Editing an antibody Fv against a DUF3365 domain-containing protein

The starting design was an antibody Fv that sat over the end of a helix, and the neighbouring loops and strand, of a DUF3365 domain-containing protein from a Flavobacteriales bacterium. Every structure and binding outcome here was computed, and none was measured.

Target sequence: MRHWMISFVLVGFASCTATAPLDETAALEKGKRITSATFQALSARLSAAMQAGGPARAVEYCSLNALPLVDSISVAEGVHIKRTSDRLRAVHDSPDADEKRALQVMLDQWAQGNAGTVLSDVRMLGDSVAYYQPILIASPTCLKCHGTAGLDLDSNAFAVITQHYPEDAATGYALGELRGMWSIRWKN

Starting design: VH: QVQLQESGGGLVQPRGSLKLSCAASGFTFSNYIMNWVRQAPGKGLEWVARIVNKKYNYATYYADSVRDRFTISRDDSQSMLYLQMNNLKTEDTGIYYCVRRDNTISLDYWGQGTTLTVSS VL: DIQLTQSPSSLAVSAGEKVTMNCKSSQNVYSEDFGINFLAWYRQKPGQSPKLLIYWASNRESGVPDRFTGSGSGTDFTLTISSVQAEDLAVYYCKQTFNGTTFGGGTKLEIK

In silico complex, binder last:
Amino acid sequence: MRHWMISFVLVGFASCTATAPLDETAALEKGKRITSATFQALSARLSAAMQAGGPARAVEYCSLNALPLVDSISVAEGVHIKRTSDRLRAVHDSPDADEKRALQVMLDQWAQGNAGTVLSDVRMLGDSVAYYQPILIASPTCLKCHGTAGLDLDSNAFAVITQHYPEDAATGYALGELRGMWSIRWKN
Amino acid sequence: QVQLQESGGGLVQPRGSLKLSCAASGFTFSNYIMNWVRQAPGKGLEWVARIVNKKYNYATYYADSVRDRFTISRDDSQSMLYLQMNNLKTEDTGIYYCVRRDNTISLDYWGQGTTLTVSS
Amino acid sequence: DIQLTQSPSSLAVSAGEKVTMNCKSSQNVYSEDFGINFLAWYRQKPGQSPKLLIYWASNRESGVPDRFTGSGSGTDFTLTISSVQAEDLAVYYCKQTFNGTTFGGGTKLEIK
């Protein structure tokens, strides 16, 4: 009896593009670095505007220049940078569905009183990394543009806000409130 | 001008029930997260319960020592905070404070307190 | 749960003296994301309810005299009264809100 053993060589077509697992430590460090650099660039410009013409000049600067500055850093870093909130000043910062969910988790944890557990977060969205970092009203200076009219909101700033942001929802904050979050996205 | 006034304390037997009330004035009550904090006679402070505002769906949180026995609630239309206390134990004896939480997650205004005594 | 240990449990000083009292946390209460220590100090005078003195470890609440200073970071915190006055007779509590809400056991300050 001759048994013909036909050896089938299984030629597997391996994909040249294997999805790498998310390196959370590296992603958190990248998001933190880019957030810090973007914040420092904006803060330097806002400080100059504040010194030149107070809170009103700073709001005017943001209405004209903040988005172009953030966009230039986004291009340089190969990412997409947004500062988003549940109470917006600028419509172009509107949150998408994942951003809304992440911000709601942060707000719920803040309401719980587990403030130390409100952390920067990172996840995969398809083939992209999404980095989220909370933004707090940490200084009375923030309230000159985000505070309450007739109390700590600068009256000249309020006039400029009303003129440039007719749908503004980003007044009436108090010291210690969670203002929103940084949202940074890039291909993994 | 912030005022918090507790009421409804008294003497209760073990396993009994009591409901505390707190009347708030001088601020927009519906915007604030509210707490109960207690103090046993001659002892320190213990956080008891928290209720968030409408924005966070009135979520409630409890200390482990009171979970499933106490219920915090609020009525924003009347500016009232409540604490329903069931299956009371002698360890629940103390002064109960109605407390406002500020946005720095600090307890910035306290009522004068109402006394609960659980004794057979 | 995060435990707070206050020391000393009590002390007595003369008016005008400097007082230092400590609060030690069983876990770090510093948030790197916010740059904030979630530690507060409260004063409770005899027969009164507690009053907030210090928030975020070192920020003085409005209306609190300059003689009250909060300091420290991470796990070790200090409340200092630079020149004690008769009205400072009280029990002082630290509180953390990093994870949950817990109070220290208190430090009783008496004036000789």

Numbering is sequential along each chain and follows no antibody scheme. Binder residues carry the label VH or VL, and unlabelled residues belong to the target.

VH Ile33, VH Val52 and VH Tyr56 gathered around Ala111, while VH Arg101 hydrogen-bonded to the backbone of Trp110 and Ala111. VH Ile105, VL Phe34 and VL Phe38 lay against Trp110. Nearby, VL Trp56 covered Leu136, Leu175 and Gly176, and VL Asp33 hydrogen-bonded to Ser120. Each variant was made from, and compared with, the best design so far, called the incumbent.

Variant VL D33Y + VL F98L was predicted to be affinity-lowering. VL Tyr33 rested against Leu119, Ser120 and Gln133 but gave up the aspartate's hydrogen bonds to Ser120. VL Leu98 kept the backbone bond to Gly116 and added one to Ala115. The lost serine bonds were a plausible cost, although the edits were not tested apart.

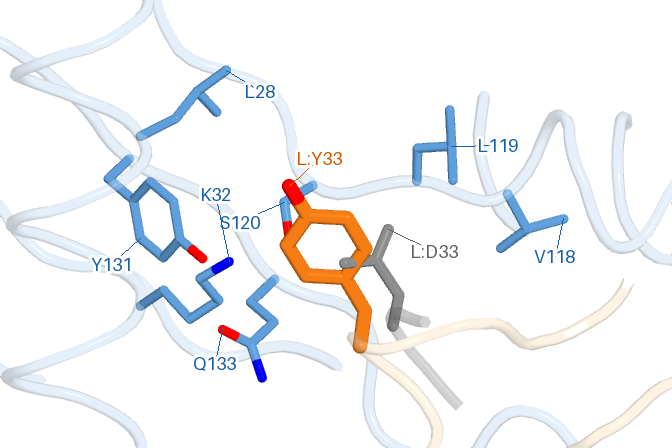
VL D33Y is shown near Leu119, Ser120 and Gln133, with the old side chain gray, the new one orange and target residues blue. The close-ups each come from a single predicted structure, whose polar contacts are dashed; the text follows the consensus of the predictions, so the two can differ.

Under VH I33L + VH V52W, predicted binding to the target was far worse. Both original residues had touched Ala111, but the variant could not be placed reliably, so there were no new contacts to explain the result.

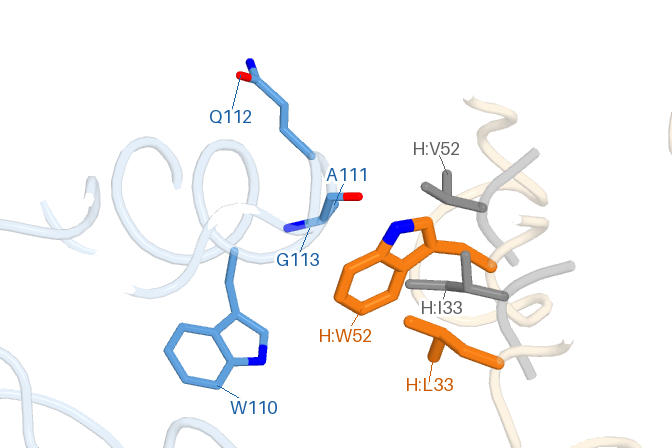
VH V52W and VH I33L are shown beside Trp110, Ala111 and Gln112.

The VH V52W + VL D33T variant's modelled binding underperformed the incumbent. VH Trp52 stayed on Ala111, bonded to its backbone and reached Gln112, while VH Arg101 lost its bond to Trp110. VL Thr33 exchanged the Ser120 bonds for one to the Val118 backbone. Releasing Ser120 may again have hurt, as may the tryptophan's bulk.

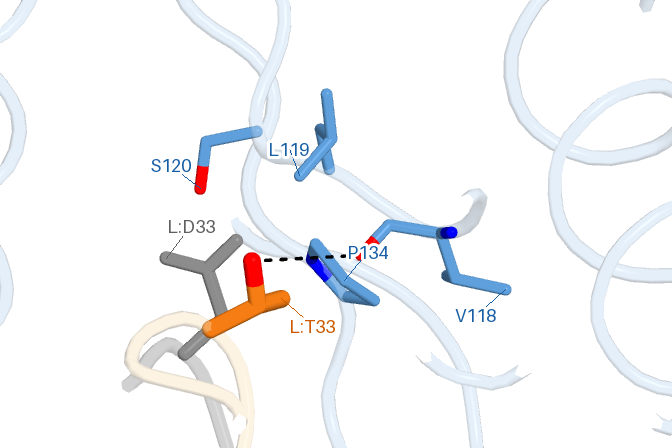
VL D33T is shown with Val118, Leu119, Ser120 and Pro134.

As a result of VL F34V + VL I36E, predicted affinity was lost. VL Phe34 had spanned a hydrophobic patch of Trp110, Val118, Pro134, Leu136 and Leu178, of which valine reached only Trp110 and Leu136. VL Ile36 had grazed Leu136, and glutamate found no lasting partner. Valine was probably too small for the patch, and a charge poorly suited to its edge.

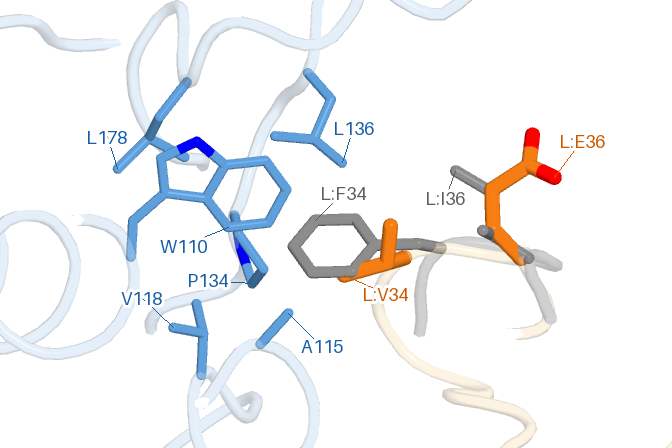
VL F34V and VL I36E are shown with Trp110, Val118, Pro134, Leu136 and Leu178.

According to the prediction, VH N103D + VL G100P made the binder far worse at holding the target. VH Asn103 had lain against Gly176 and Glu177, and the VL Gly100 backbone had bonded to Asn114. No trustworthy pose emerged. An acid beside Glu177 could be repelled, and proline restricts the backbone and lacks an amide hydrogen, but both explanations remained conjecture.

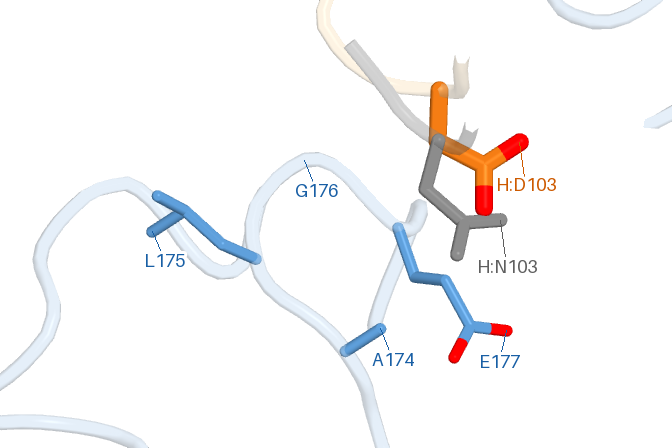
VH N103D is shown near Ala174, Leu175, Gly176 and Glu177.

Variant VH Y56R + VL D33Y was computed to be affinity-lowering. VH Arg56 kept Leu107 and formed a salt bridge with Asp108, but left Ala111. VL Tyr33 again lay against Ser120 without bonding to it. Exposed salt bridges often contribute little, and this one apparently did not offset the losses.

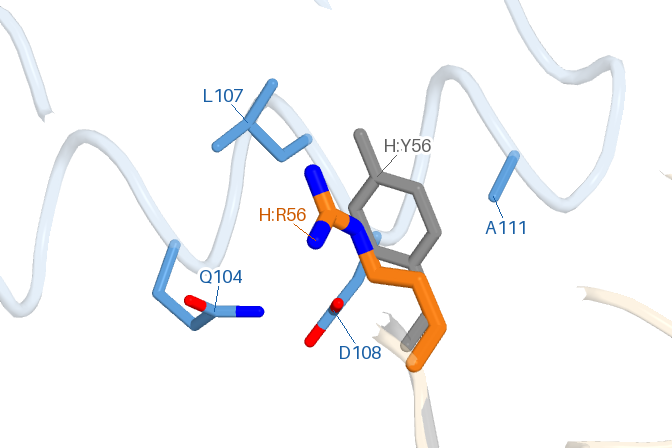
VH Y56R is shown with Leu107, Asp108 and Ala111.

Under VH Y56V + VH T104L, modelled binding was worse. VH Val56 only brushed Gln104 and Asp108, where tyrosine had covered Leu107 and Ala111. VH Leu104 settled onto Leu175, which threonine had scarcely reached. Uncovering the helix may have cost more than that new contact returned.

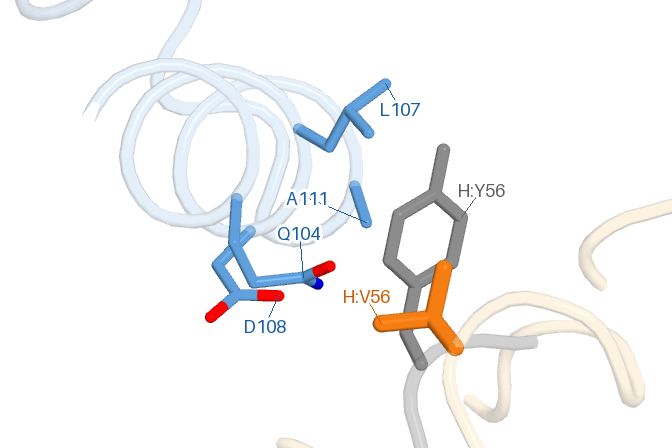
VH Y56V is shown with Gln104, Leu107, Asp108 and Ala111.

The VH I33S + VH I105Q variant's predicted binding paralleled the incumbent, and the edits were not kept. VH Ser33 let go of Ala111. VH Gln105 traded isoleucine's packing against Trp110 and Gly113 for a hydrogen bond to the Trp110 backbone and contact with Ala115. Meanwhile VH Arg101 lost its Trp110 bond and its packing against Ala111. Gains and losses may have cancelled, or all may have been small.

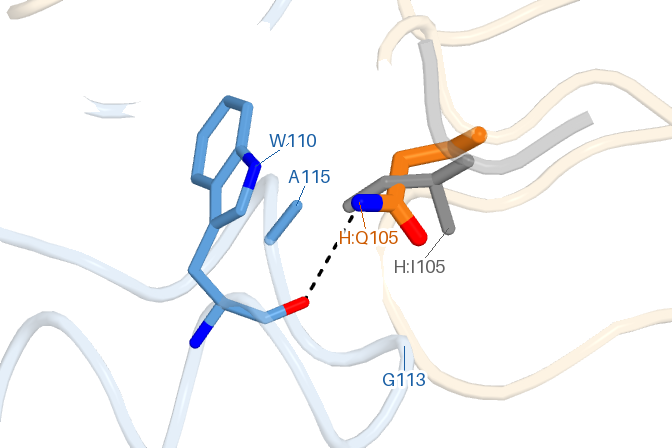
VH I105Q is shown beside Trp110, Gly113 and Ala115.

As a result of VH Y56R + VL F38I, computed affinity fell. VH Arg56 again bridged to Asp108 at the expense of Ala111. VL Ile38 kept Ala115 but no longer reached Trp110. Each edit removed an aromatic ring from the helix, and either could have accounted for the decline.

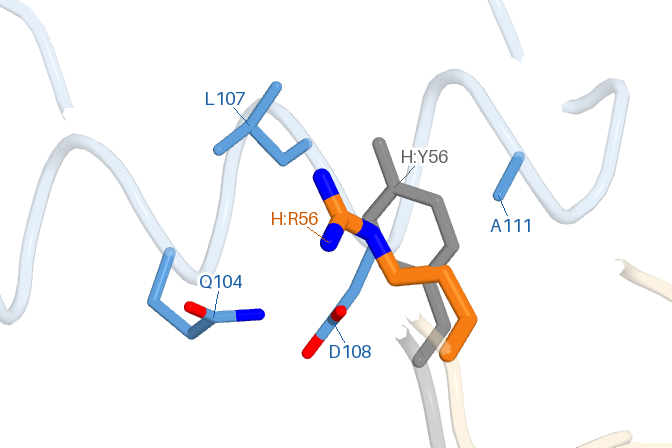
VH Y56R is shown near Gln104, Leu107, Asp108 and Ala111.

According to the prediction, VH R101D + VL T97E made the binder worse at holding the target. VH Asp101 kept none of the arginine's contacts, and VL Glu97, like threonine, only skimmed the region around Gly113. VH Ile105 and VL Phe38 also slipped off Trp110. The end of a helix exposes backbone carbonyls, which probably suited a positive hydrogen-bond donor better than added acids.

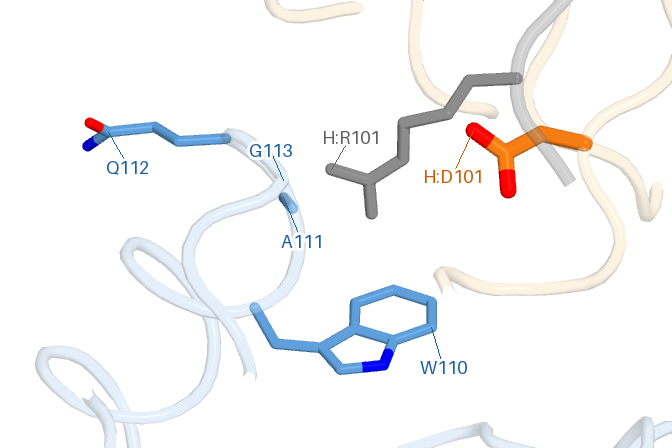
VH R101D is shown with Trp110, Ala111, Gln112 and Gly113.

Variant VL F38Y + VL W56F was predicted to be strongly affinity-lowering. VL Tyr38 kept Ala115 but shifted from Trp110 to Gly116. VL Phe56 retained only Gly176, uncovering Leu136 and Leu175, and VL Phe34 came away from Trp110 and Leu178. Two conservative edits together seemed to have disturbed the whole aromatic cluster.

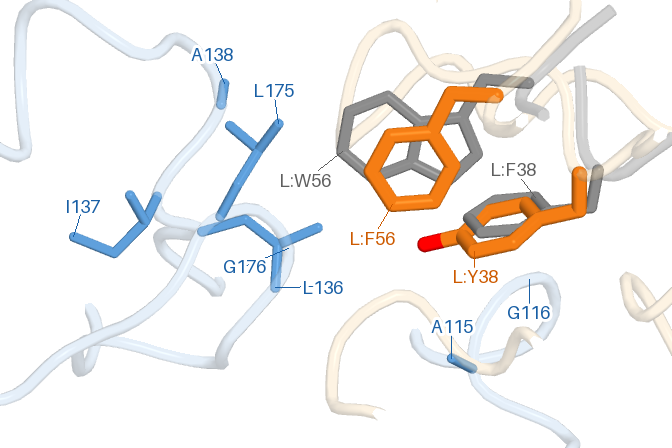
VL W56F and VL F38Y are shown with Ala115, Gly116, Leu136, Leu175 and Gly176.

Under VH Y56L + VL T97Y, binding was expected to be worse. VH Leu56 kept Ala111 but touched Trp110 in place of Leu107, while VL Tyr97 remained at the margin. VH Ile105 lost Trp110 and Gly113 as neighbouring residues picked up new contacts. That rearrangement, or the missing ring on the helix, may have been responsible.

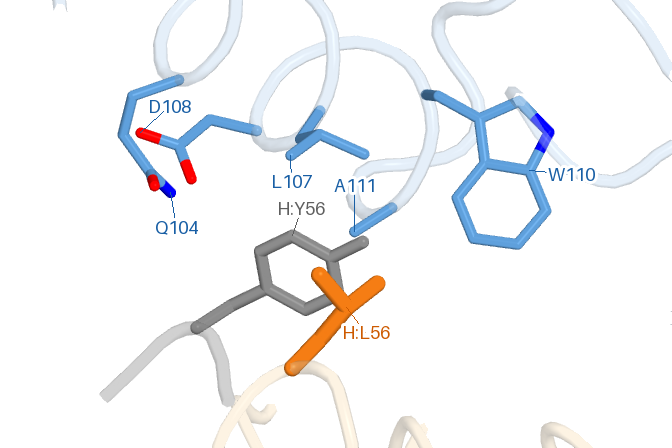
VH Y56L is shown near Leu107, Trp110 and Ala111.

The VH N103H + VH I105Q variant's predicted binding outperformed the incumbent, until then still the starting design, and both edits were carried forward. VH His103 kept Glu177 and reached Ala174 in place of Gly176. VH Gln105 again replaced packing with a bond to the Trp110 backbone, and VL Gly100 gained a backbone bond to Gly113. Glutamine's amide plausibly suited the helix end, and histidine's ring the adjacent loop. Since VH I105Q had appeared earlier with a different partner, neither edit could be credited alone.

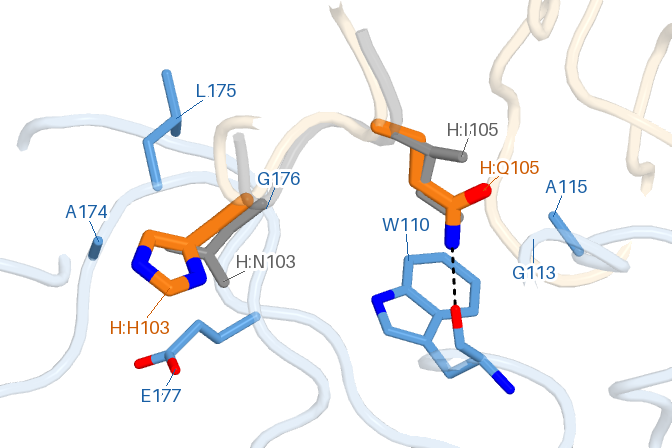
VH N103H and VH I105Q are shown with Trp110, Gly113, Ala174 and Glu177.

As a result of VH V52L + VL D33N, predicted affinity was gained, and this variant became the incumbent. VH Leu52 lay against Ala111 as valine had. VL Asn33 kept Leu119 and a hydrogen bond to Ser120, while its backbone partner changed from Ser120 to Val118. VH His103 added Gly176, VH Arg101 retained only its Ala111 bond, and VL Gly100 lost the Gly113 bond. Asparagine both donates and accepts hydrogen bonds, which may have let it hold Val118 and Ser120 together, though the leucine could also have contributed.

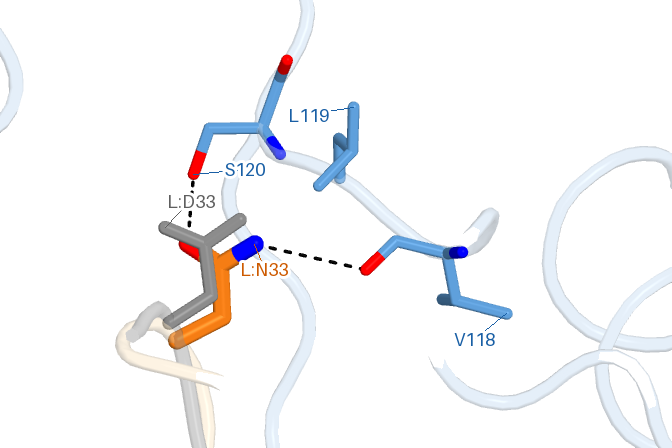
VL D33N is shown beside Val118, Leu119 and Ser120.

According to the prediction, VH L107F + VL N99G made the binder no better or worse at holding the target, so the incumbent stayed. Neither VH Leu107 nor its replacement made lasting contact. VL Asn99 had only grazed Asn114 and Thr117, and glycine still grazed Asn114. Both positions appeared peripheral.

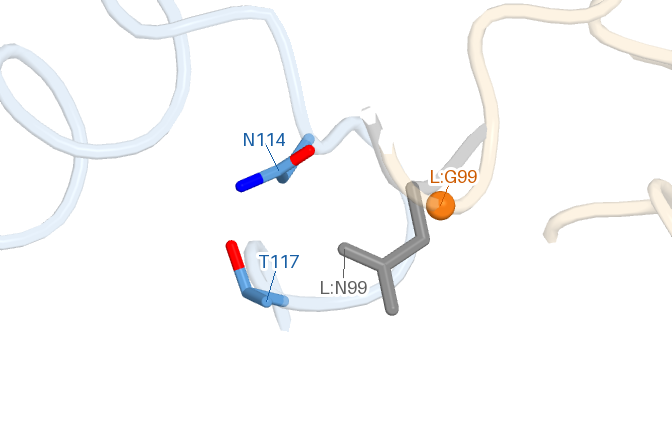
VL N99G is shown near Asn114 and Thr117.

Variant VH R101M + VL G35L was modelled as sharply affinity-lowering. VH Met101 lost the arginine's bond to the Ala111 backbone, and VH Tyr61 lost a bond to Gln112 present in the incumbent. VL Leu35, like glycine, had no stable target contact. Removing the hydrogen-bond donor was a likely cost, but replacing a glycine next to VL Phe34 might also have strained that loop.

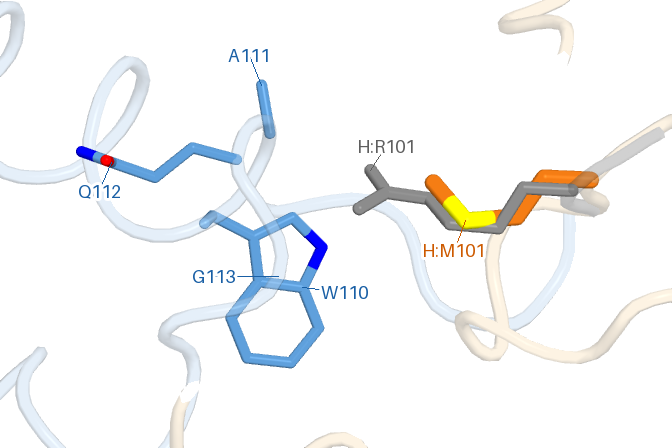
VH R101M is shown with Trp110, Ala111 and Gln112.

Under VH N31D + VL F98Y, predicted binding was essentially unaffected, and the incumbent stayed. VH Asp31, like asparagine, did not engage the target, and VL Tyr98 preserved the backbone bonds to Ala115 and Gly116. VL Glu32 gained a salt bridge with Lys32, while VL Asn33 lost its Val118 bond. The ring edit was probably tolerated because that position bonded through its main chain.

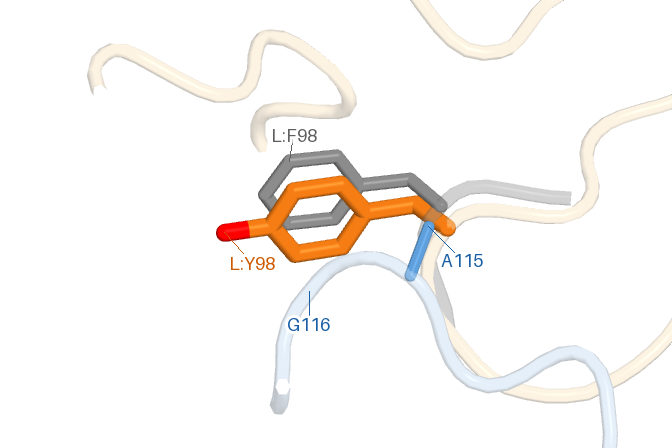
VL F98Y is shown beside Ala115 and Gly116.

The best design overall carried VH V52L + VH N103H + VH I105Q + VL D33N. Its predicted binding was far better than that of the starting design, and its interface was modelled with moderate confidence.

Final design: VH: QVQLQESGGGLVQPRGSLKLSCAASGFTFSNYIMNWVRQAPGKGLEWVARILNKKYNYATYYADSVRDRFTISRDDSQSMLYLQMNNLKTEDTGIYYCVRRDHTQSLDYWGQGTTLTVSS VL: DIQLTQSPSSLAVSAGEKVTMNCKSSQNVYSENFGINFLAWYRQKPGQSPKLLIYWASNRESGVPDRFTGSGSGTDFTLTISSVQAEDLAVYYCKQTFNGTTFGGGTKLEIK

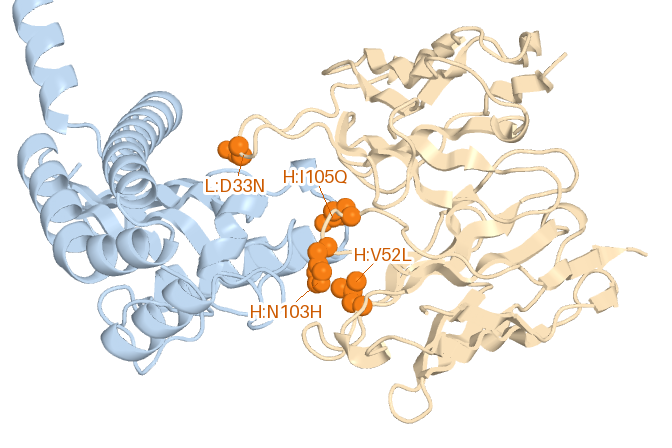
The whole final complex is shown with the target pale blue, the binder pale orange and side chains that differ from the start as orange spheres.

The predictions favored a binder that covered the hydrophobic surface around Trp110, Leu136 and Leu175 with aromatic rings, namely VL Phe34, VL Phe38 and VL Trp56, and laid VH Tyr56 across Leu107 and Ala111. At the helix end they favored long hydrogen-bond donors, VH Arg101 and VH Gln105, with the aliphatic VH Leu52 beside Ala111. At the edges they favored the small, polar VL Asn33 bonded to Ser120 and VH His103 against Glu177, while VL Phe98 and VL Gly100 supplied backbone bonds.

Because edits came in pairs, these preferences remained inferences. The predictions argued against shrinking those aromatic side chains, trading VH Tyr56 for a salt bridge, replacing VH Arg101 or giving up hydrogen bonding to Ser120. They also cast doubt on tryptophan at VH position 52, tyrosine at VL position 38, new acids near the helix end or Glu177, and replacements for VL Gly35 or VL Gly100.